The target was the large ribosomal RNA subunit accumulation protein YceD from Piscirickettsiaceae.

Target sequence: MFDKLPDLIDPVYSAQHNKQFVARVNQARFPRLKEQLVSAENDVEVNVQFYYHKQFKMHAFDLQLKTVFVLECQRSLKPFDYPVTSSVTGVFVESAALAEDLPSEVEVYELLEEKISLIELIEDELLLNIPLAAINDQSEMAYDNQLEDEEASLEVDELEKKENPFAVLQGLKNNPN

Starting minibinder sequence: MSELARLVLRRLRLMFSEDWASDPEEDEDGRPIVRLYRRRPGERNVVRSRKRFARRLRRRAEGRVRIEVIEVR

This is the structural model for those sequences.
């Protein structure tokens, strides 16, 4: 499975034909996203299904994203991994007024032309998944984030270079004493 | 002005590069508010609903920051 997403798609045509795009796209392909990450080495797993939504009577898409952001912790200033899994439903309308009564979690895209950039649509969702305050959860909640923070903890220990790794309070995940 | 409101502003500017967002202010009730102005029509083939996107971002701020969308020509 490769990173070939079309540049421009016709969302009405795609929804009428139940088009599906499944790809793995390098984070560096997203210009606004990569400027927000410590590194853009990871891939984004993308699954977008276009369809006609019978209840809303609108052309729609379901987008599923999975990736790992490398972010800088605002507290420690060290990099950490931030896993992202996101699912969103959106609809395409000629006017946003037509979608005022839809559920608030449904994204509404007002079509100005026949084709849209799929990369930009995906990037917008990725950007929303960047936490407002990037803090490595290990410093606040030790047990549930232990697997996620193991890689970040190793990098943090390297920077501190104290006498031993277990002198670091986070190295006491089994015991905060 | 709250630090959370500044983080919201930064995200709005990242998401809506063609729009203008004010510095964080306080409304008449003292709550932090960020106003999002549209400075000119976008260059995109599609325009995302700013109100719904602001609602998603407001939820990430746990409702502590008000986001108001103001249409400007």
């Amino acid at each position: 499975m490769f990173d070939k997403l079309p540049d421009l798609i016709d969302p009405v045509y795609s929804a009428q034909h139940n088009k599906q795009f499944v790809a793995r796209v390098n984070q560096a392909r997203f210009p606004r996203l990569k400027e927000q990450l410590v590194s853009a080495e990871n891939d984004v797993e993308v699954n977008v299904q276009f369809y006609y939504h019978k209840q809303f009577k609108m052309h729609a898409f379901d987008l599923q994203l999975k990736t790992v952001f490398v972010l800088e912790c605002q507290r420690s200033l060290k990099p950490f991994d931030y896993p992202v899994t996101s699912s969103v439903t959106g609809v395409f309308v000629e006017s946003a007024a037509l979608a005022e009564d839809l559920p608030s979690e449904v994204e509404v895209y007002e079509l100005l032309e026949e084709k849209i950039s799929l990369i930009e649509l995906i990037e917008d969702e990725l950007l929303l998944n960047i936490p407002l305050a990037a803090i490595n959860d290990q410093s606040e909640m030790a047990y549930d984030n232990q697997l996620e923070d193991e890689e970040a903890s190793l990098e943090v220990d390297e920077l501190e270079k104290k006498e031993n790794p277990f002198a670091v309070l986070q190295g006491l995940k089994n015991n905060p004493n | 002005m709250s630090e959370l409101a500044r983080l919201v502003l930064r995200r709005l500017r990242l998401m809506f590069s063609e729009d203008w967002a004010s510095d964080p202010e306080e409304d008449e009730d003292g709550r932090p508010i960020v106003r999002l102005y549209r400075r000119r029509p976008g260059e995109r083939n599609v325009v995302r609903s700013r109100k719904r996107f602001a609602r998603r971002l407001r939820r990430r701020a746990e409702g502590r920051v008000r986001i108001e969308v103001i249409e400007v020509r």

The structures and binding effects described here, however plausible, were computed and not measured.

Round 1 tried V8I/L57Y, which was predicted to impair binding. Val8 in the binder's first helix had grazed target Leu132, and Leu57 in its second helix had packed against it. The variant could not be placed reliably, so crowding by the larger side chains was only a guess.

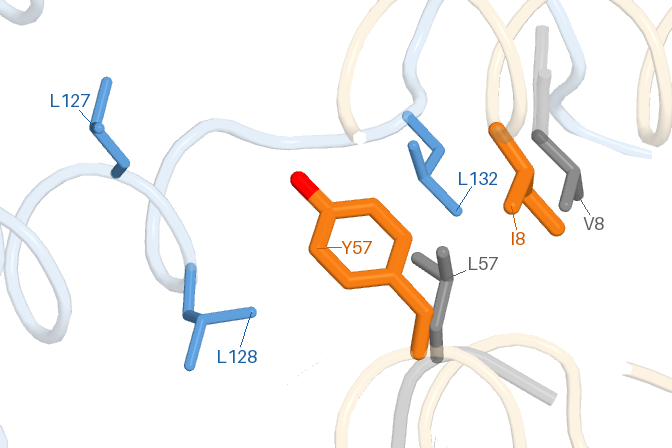
V8I/L57Y near target Leu127, Leu128 and Leu132, with old side chains gray, new ones orange and target residues blue. Throughout, dashed lines are the polar contacts of just the one model drawn; the description keeps to bonds found in a majority of the models.

With R48P in round 2, the modelled interface improved greatly. Arg48, on the binder's third strand, had packed against target Tyr109 and formed a salt bridge with Asp124. Proline kept only the Tyr109 contact, but binder Val46 now reached target Phe92, and binder Phe53 reached Tyr109 and Asp124. The compact, rigid ring may have let its neighbors settle closer. This design became the incumbent.

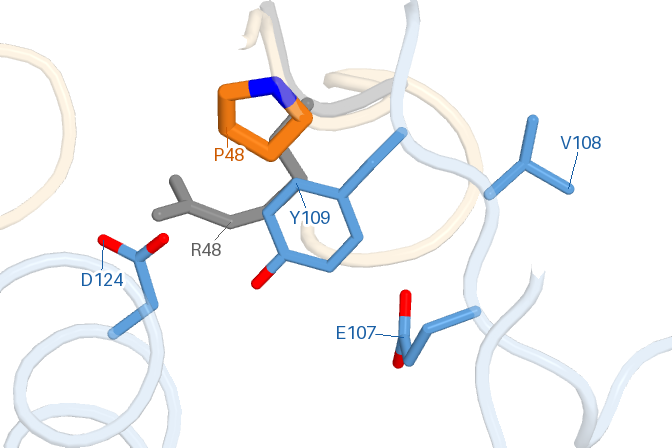
R48P beside target Tyr109 and Asp124.

Round 3, L4Y/L7V/R56W, left the binder far less likely to bind, by the model. In the first helix, Leu4 had brushed target Leu132 and Leu7 had covered Leu132 and Ala133. Arg56, in the second, had paired with target Glu107 and Glu125, which tryptophan cannot do. No dependable pose emerged to separate the effects.

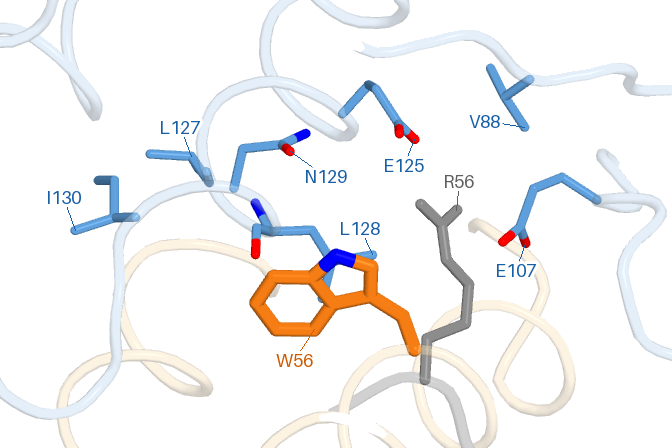
R56W overlaid on the earlier pose, near target Glu107, Glu125 and Leu128.

R52V/R56N, in round 4, was predicted to impair binding severely. Binder Arg52 had hydrogen-bonded to the target backbone at Ala99, Leu102, Pro103 and Val106. Valine's side chain offers no such bonds, and asparagine lacks the charge for Arg56's salt bridges. Either loss could explain why no convincing complex was found.

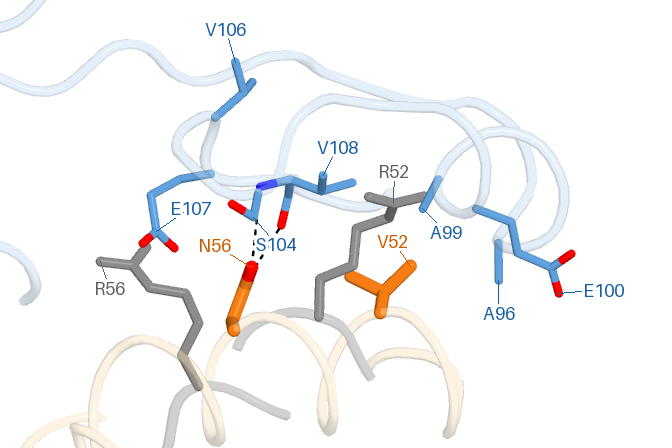
R52V/R56N near target Ala99, Val106 and Glu107.

The modelled interface deteriorated sharply in round 5, with R44K/R56G/R60H. In the binder loop before the third strand, Lys44 did not keep arginine's salt bridges to target Glu120 and Asp124. Gly56 gave up those to Glu107 and Glu125, and His60, in the second helix, lost the hydrogen bonds to Leu128 and Asn129. The pose shifted, and binder Asn45 lost its backbone pairing.

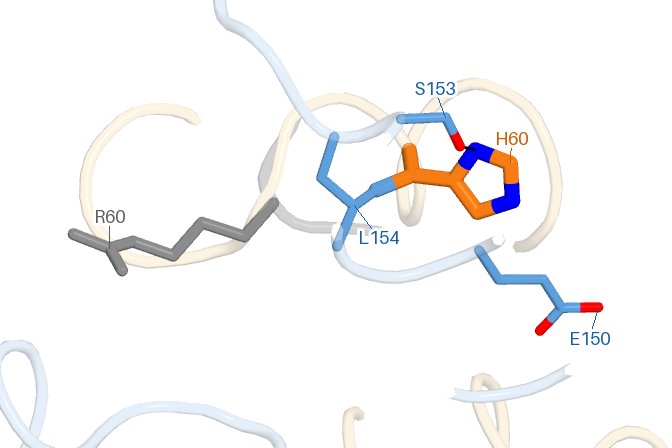
R60H near target Glu150, Ser153 and Leu154, with the old binder overlaid on the new pose.

Round 6 brought L7M/S49Y and a design much less likely to bind, by the model. Binder Met7 touched target Leu132 and Ala133 as leucine had. Just past the third strand, Tyr49 traded serine's backbone bond with target Val108 for contacts with Tyr109 and Glu120. The binder shifted, perhaps because the ring did not fit serine's place.

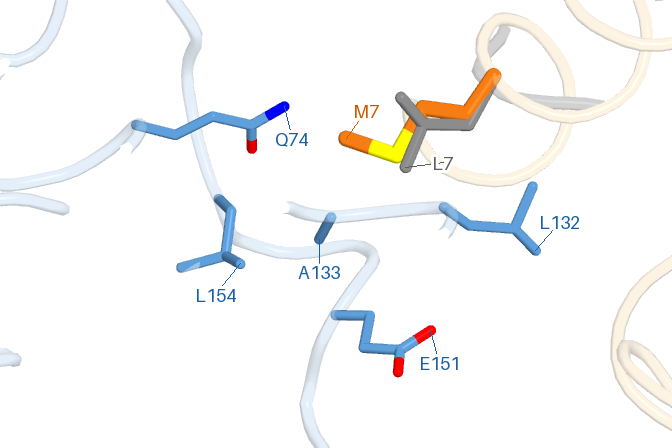
L7M near target Leu132 and Ala133, with the old binder overlaid on the new pose.

S49D alone, in round 7, left predicted binding about the same. Aspartate preserved the backbone bond to target Val108 and added contact with Ala96, suggesting that a short side chain sufficed here. The incumbent stayed.

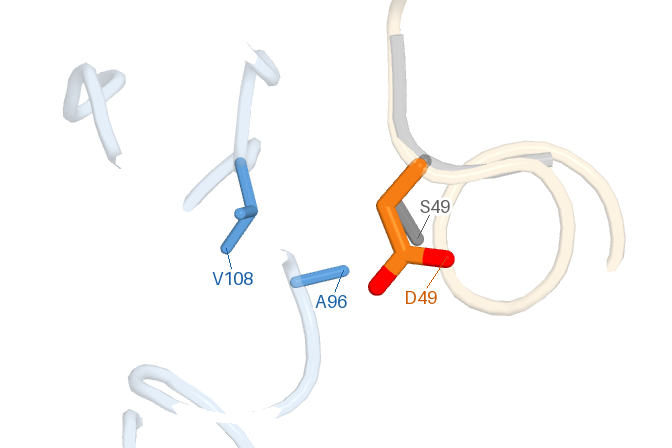
S49D beside target Ala96 and Val108.

In round 8, N45E/V47Q was predicted to impair binding heavily. Binder Asn45 and Val47 had paired their backbones with target Leu112, Glu113 and Glu110. The variant's placement was uncertain, but a new negative charge beside this acidic stretch, or the loss of valine's nonpolar contact with Leu112, may have been responsible.

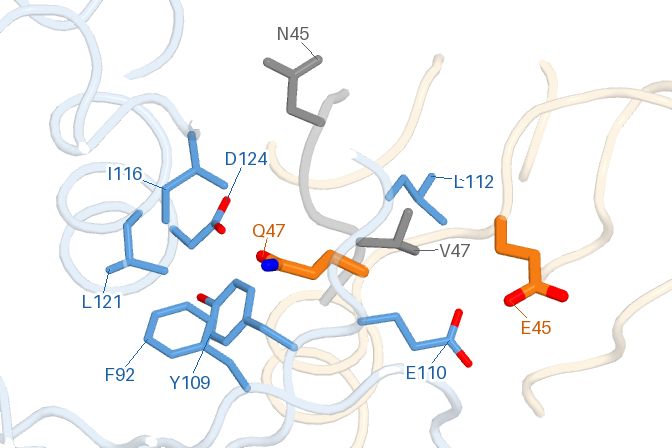
N45E/V47Q overlaid on the earlier pose, near target Glu110, Leu112 and Ile116.

Under L7R/N45H in round 9, the modelled interface deteriorated badly. Binder Arg7 kept leucine's contacts and added hydrogen bonds to target Gln74 and the Leu132 backbone. His45 bonded to target Glu120 but no longer paired with Leu112 and Glu113. The new bonds apparently could not replace that pairing, though neither change was tested alone.

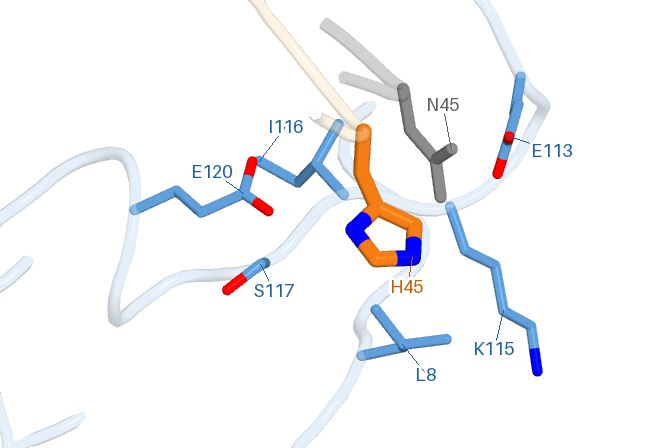
N45H near target Glu113, Ile116 and Glu120.

Round 10 combined V46I/S49D/R60M, with no appreciable effect on predicted binding. On the binder's third strand, Ile46 kept target Tyr109 and Ile116 but lost Phe92 and Leu111. Asp49 held its backbone bond, and Met60 exchanged arginine's hydrogen bonds for packing on target Pro131 and Leu132. None was carried forward.

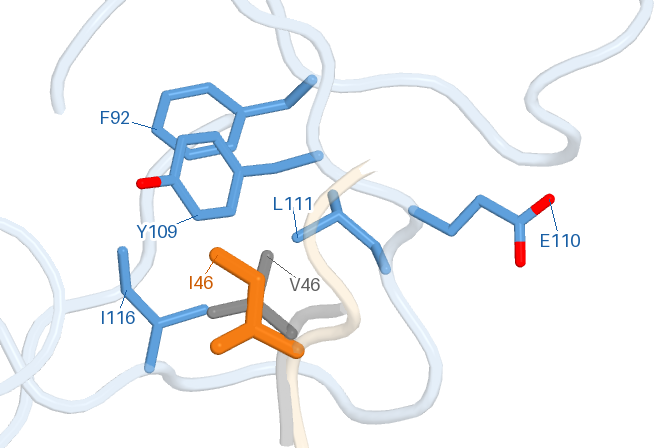
V46I among target Phe92, Tyr109, Leu111 and Ile116.

S17P/N45T/R60M, in round 11, was predicted to improve binding and became the incumbent. Binder Thr45 retained the backbone pairing with target Leu112 and Glu113 while gaining hydrogen bonds to Ser117 and Glu120. Met60 lay against target Leu128 and Leu132, and Pro17, in a loop where serine had made no lasting contact, merely grazed Arg32. Threonine's extra bonds offered a plausible explanation, but the gain belonged to the set.

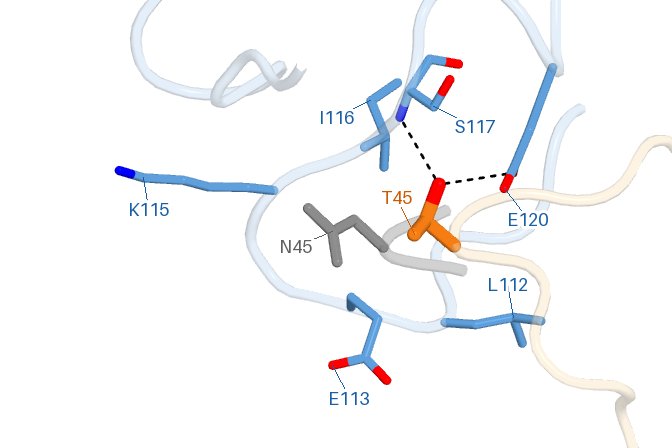
N45T beside target Leu112, Glu113, Ser117 and Glu120.

After the single change M15E in round 12, the design was far less likely to bind, by the model. Met15, in the binder's first helix, had packed on target Leu127 and Leu128. Glutamate kept the backbone bond to Arg32 but abandoned both leucines and sat close to Asp124. Lost hydrophobic packing and charge repulsion probably both counted.

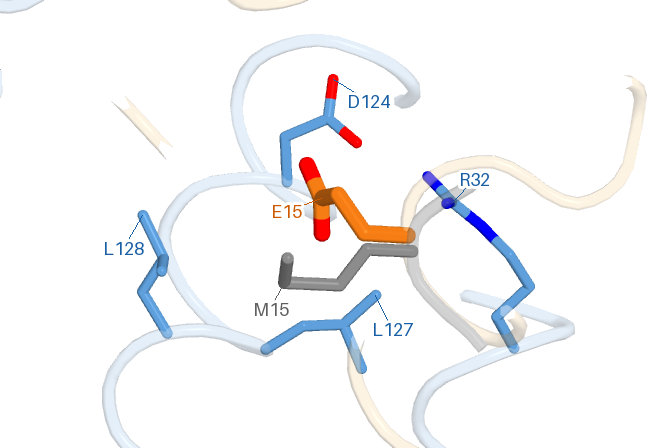
M15E near target Arg32, Asp124, Leu127 and Leu128.

Round 13 tested L14S/M15Y/P17F, and the modelled interface deteriorated markedly. Binder Leu14 had packed on target Gln36 and Leu127 and bonded through its backbone to Arg32, whereas serine hardly reached the target. Tyr15 held Leu127 but not Leu128, and Phe17 only brushed Arg32, like proline. Thinner cover over the target leucines was a likely cause.

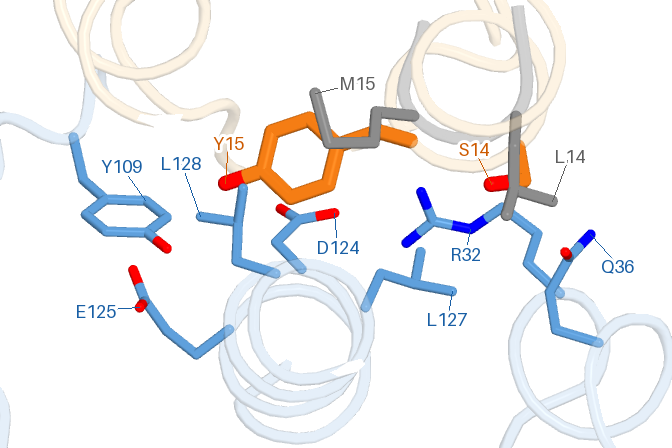
L14S/M15Y near target Arg32, Gln36, Leu127 and Leu128.

F53Y/R56P, in round 14, was predicted to impair binding. Phe53, in the binder's second helix, had touched target Glu107, Tyr109, Asp124, Glu125 and Leu128, and tyrosine kept only Leu128. Pro56 also touched Leu128 but forfeited the salt bridges, and proline can strain a helix.

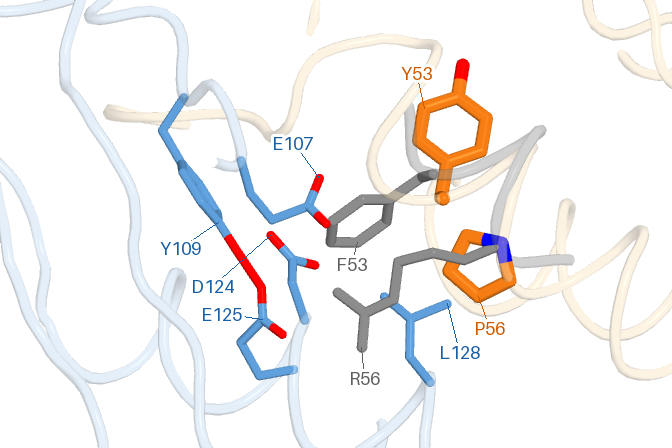
F53Y/R56P near target Glu107, Glu125 and Leu128.

With R56N/L57N, round 15 produced a binder much less likely to bind, by the model. Asn56 bonded to the backbone of target Ser104 in place of the glutamate salt bridges, and Asn57 lost leucine's light contact with Leu128 and Leu132. Farther off, binder Arg11 lost its bonds to the backbone of target Leu127 and Pro131, suggesting that the disturbance spread to the first helix.

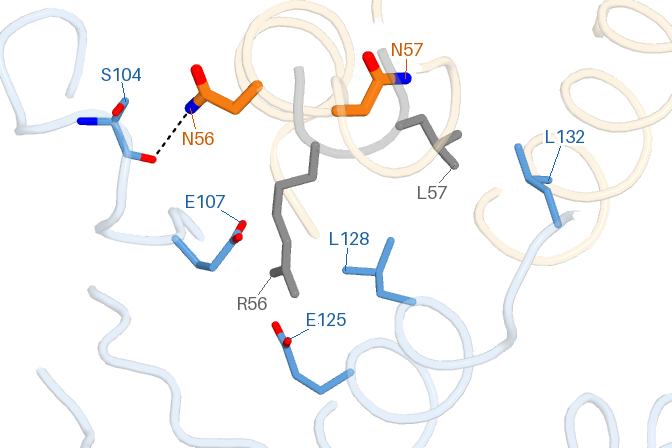
R56N/L57N near target Ser104, Glu107, Glu125 and Leu128.

The modelled interface improved in round 16 with E43G/F53V, which became the incumbent. Binder loop position 43 only skimmed target Glu120 before and after, while Val53 kept just Leu128 of phenylalanine's partners. The contacts did not explain the gain. Removing a negative charge near Glu120 may have helped, and the aromatic ring at 53 appeared dispensable.

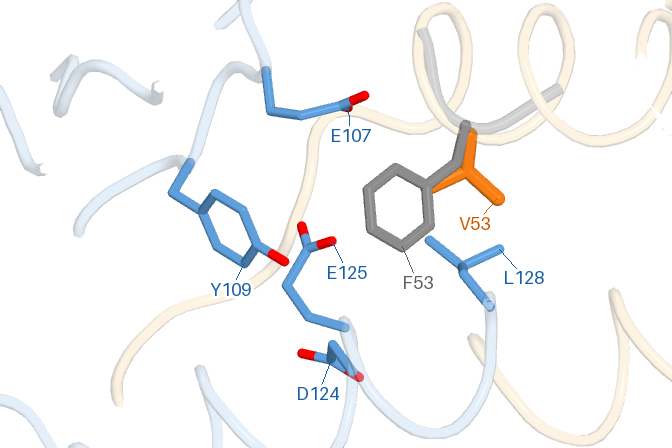
F53V near target Tyr109, Asp124 and Leu128.

Round 17 tried E71R, and predicted binding was essentially unchanged. Neither side chain, on the binder's fourth strand, made lasting contact with the target, and the incumbent stayed.

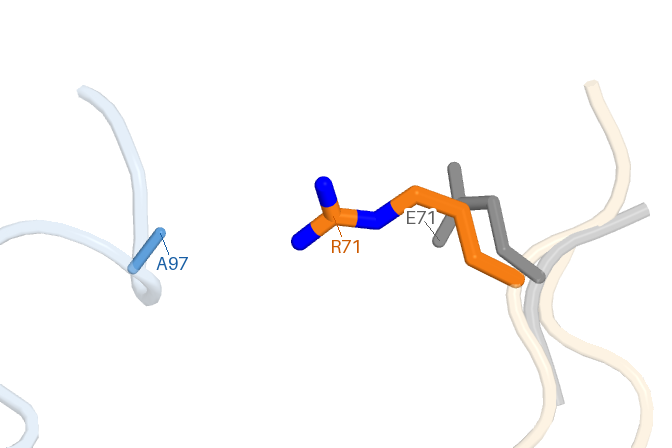
E71R with target Ala97.

The best design was therefore that of round 16, carrying S17P/E43G/N45T/R48P/F53V/R60M. It had a confidently modelled interface and was far more likely to bind than the starting design, by the model.

Final sequence: MSELARLVLRRLRLMFPEDWASDPEEDEDGRPIVRLYRRRPGGRTVVPSRKRVARRLRRMAEGRVRIEVIEVR

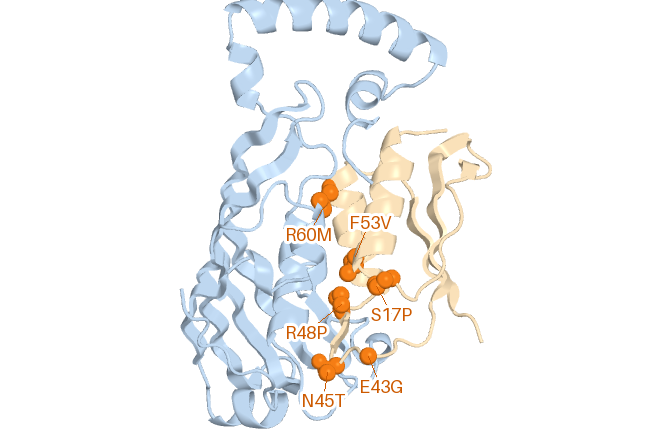
The final complex, with the target pale blue, the binder pale orange and the changed side chains as orange spheres.

The predictions favored a binder whose residues 45, 47 and 49 paired backbone to backbone with the target stretch from Val108 to Glu113. That segment suited compact side chains: threonine at 45, valine at 46 and 47, serine or aspartate at 49, and proline at 48, the only gain traced to a single change. Over target Leu127, Leu128 and Leu132, they favored aliphatic residues at binder positions 7, 14, 15, 53 and 57, with methionine acceptable at 60.

The favored designs also kept Arg11 and Arg52 against the target backbone, Arg44 against Glu120 and Asp124, and Arg56 against Glu107 and Glu125. Every variant lacking Arg56 fared worse, although each carried other changes, and Arg11 was never varied. The clearest thing to avoid was glutamate at binder position 15, beside target Asp124. Combined changes also argued against bulky residues at 45 or 49 that displaced the backbone pairing, and against small polar ones at 14 or 57 that uncovered the target's leucines.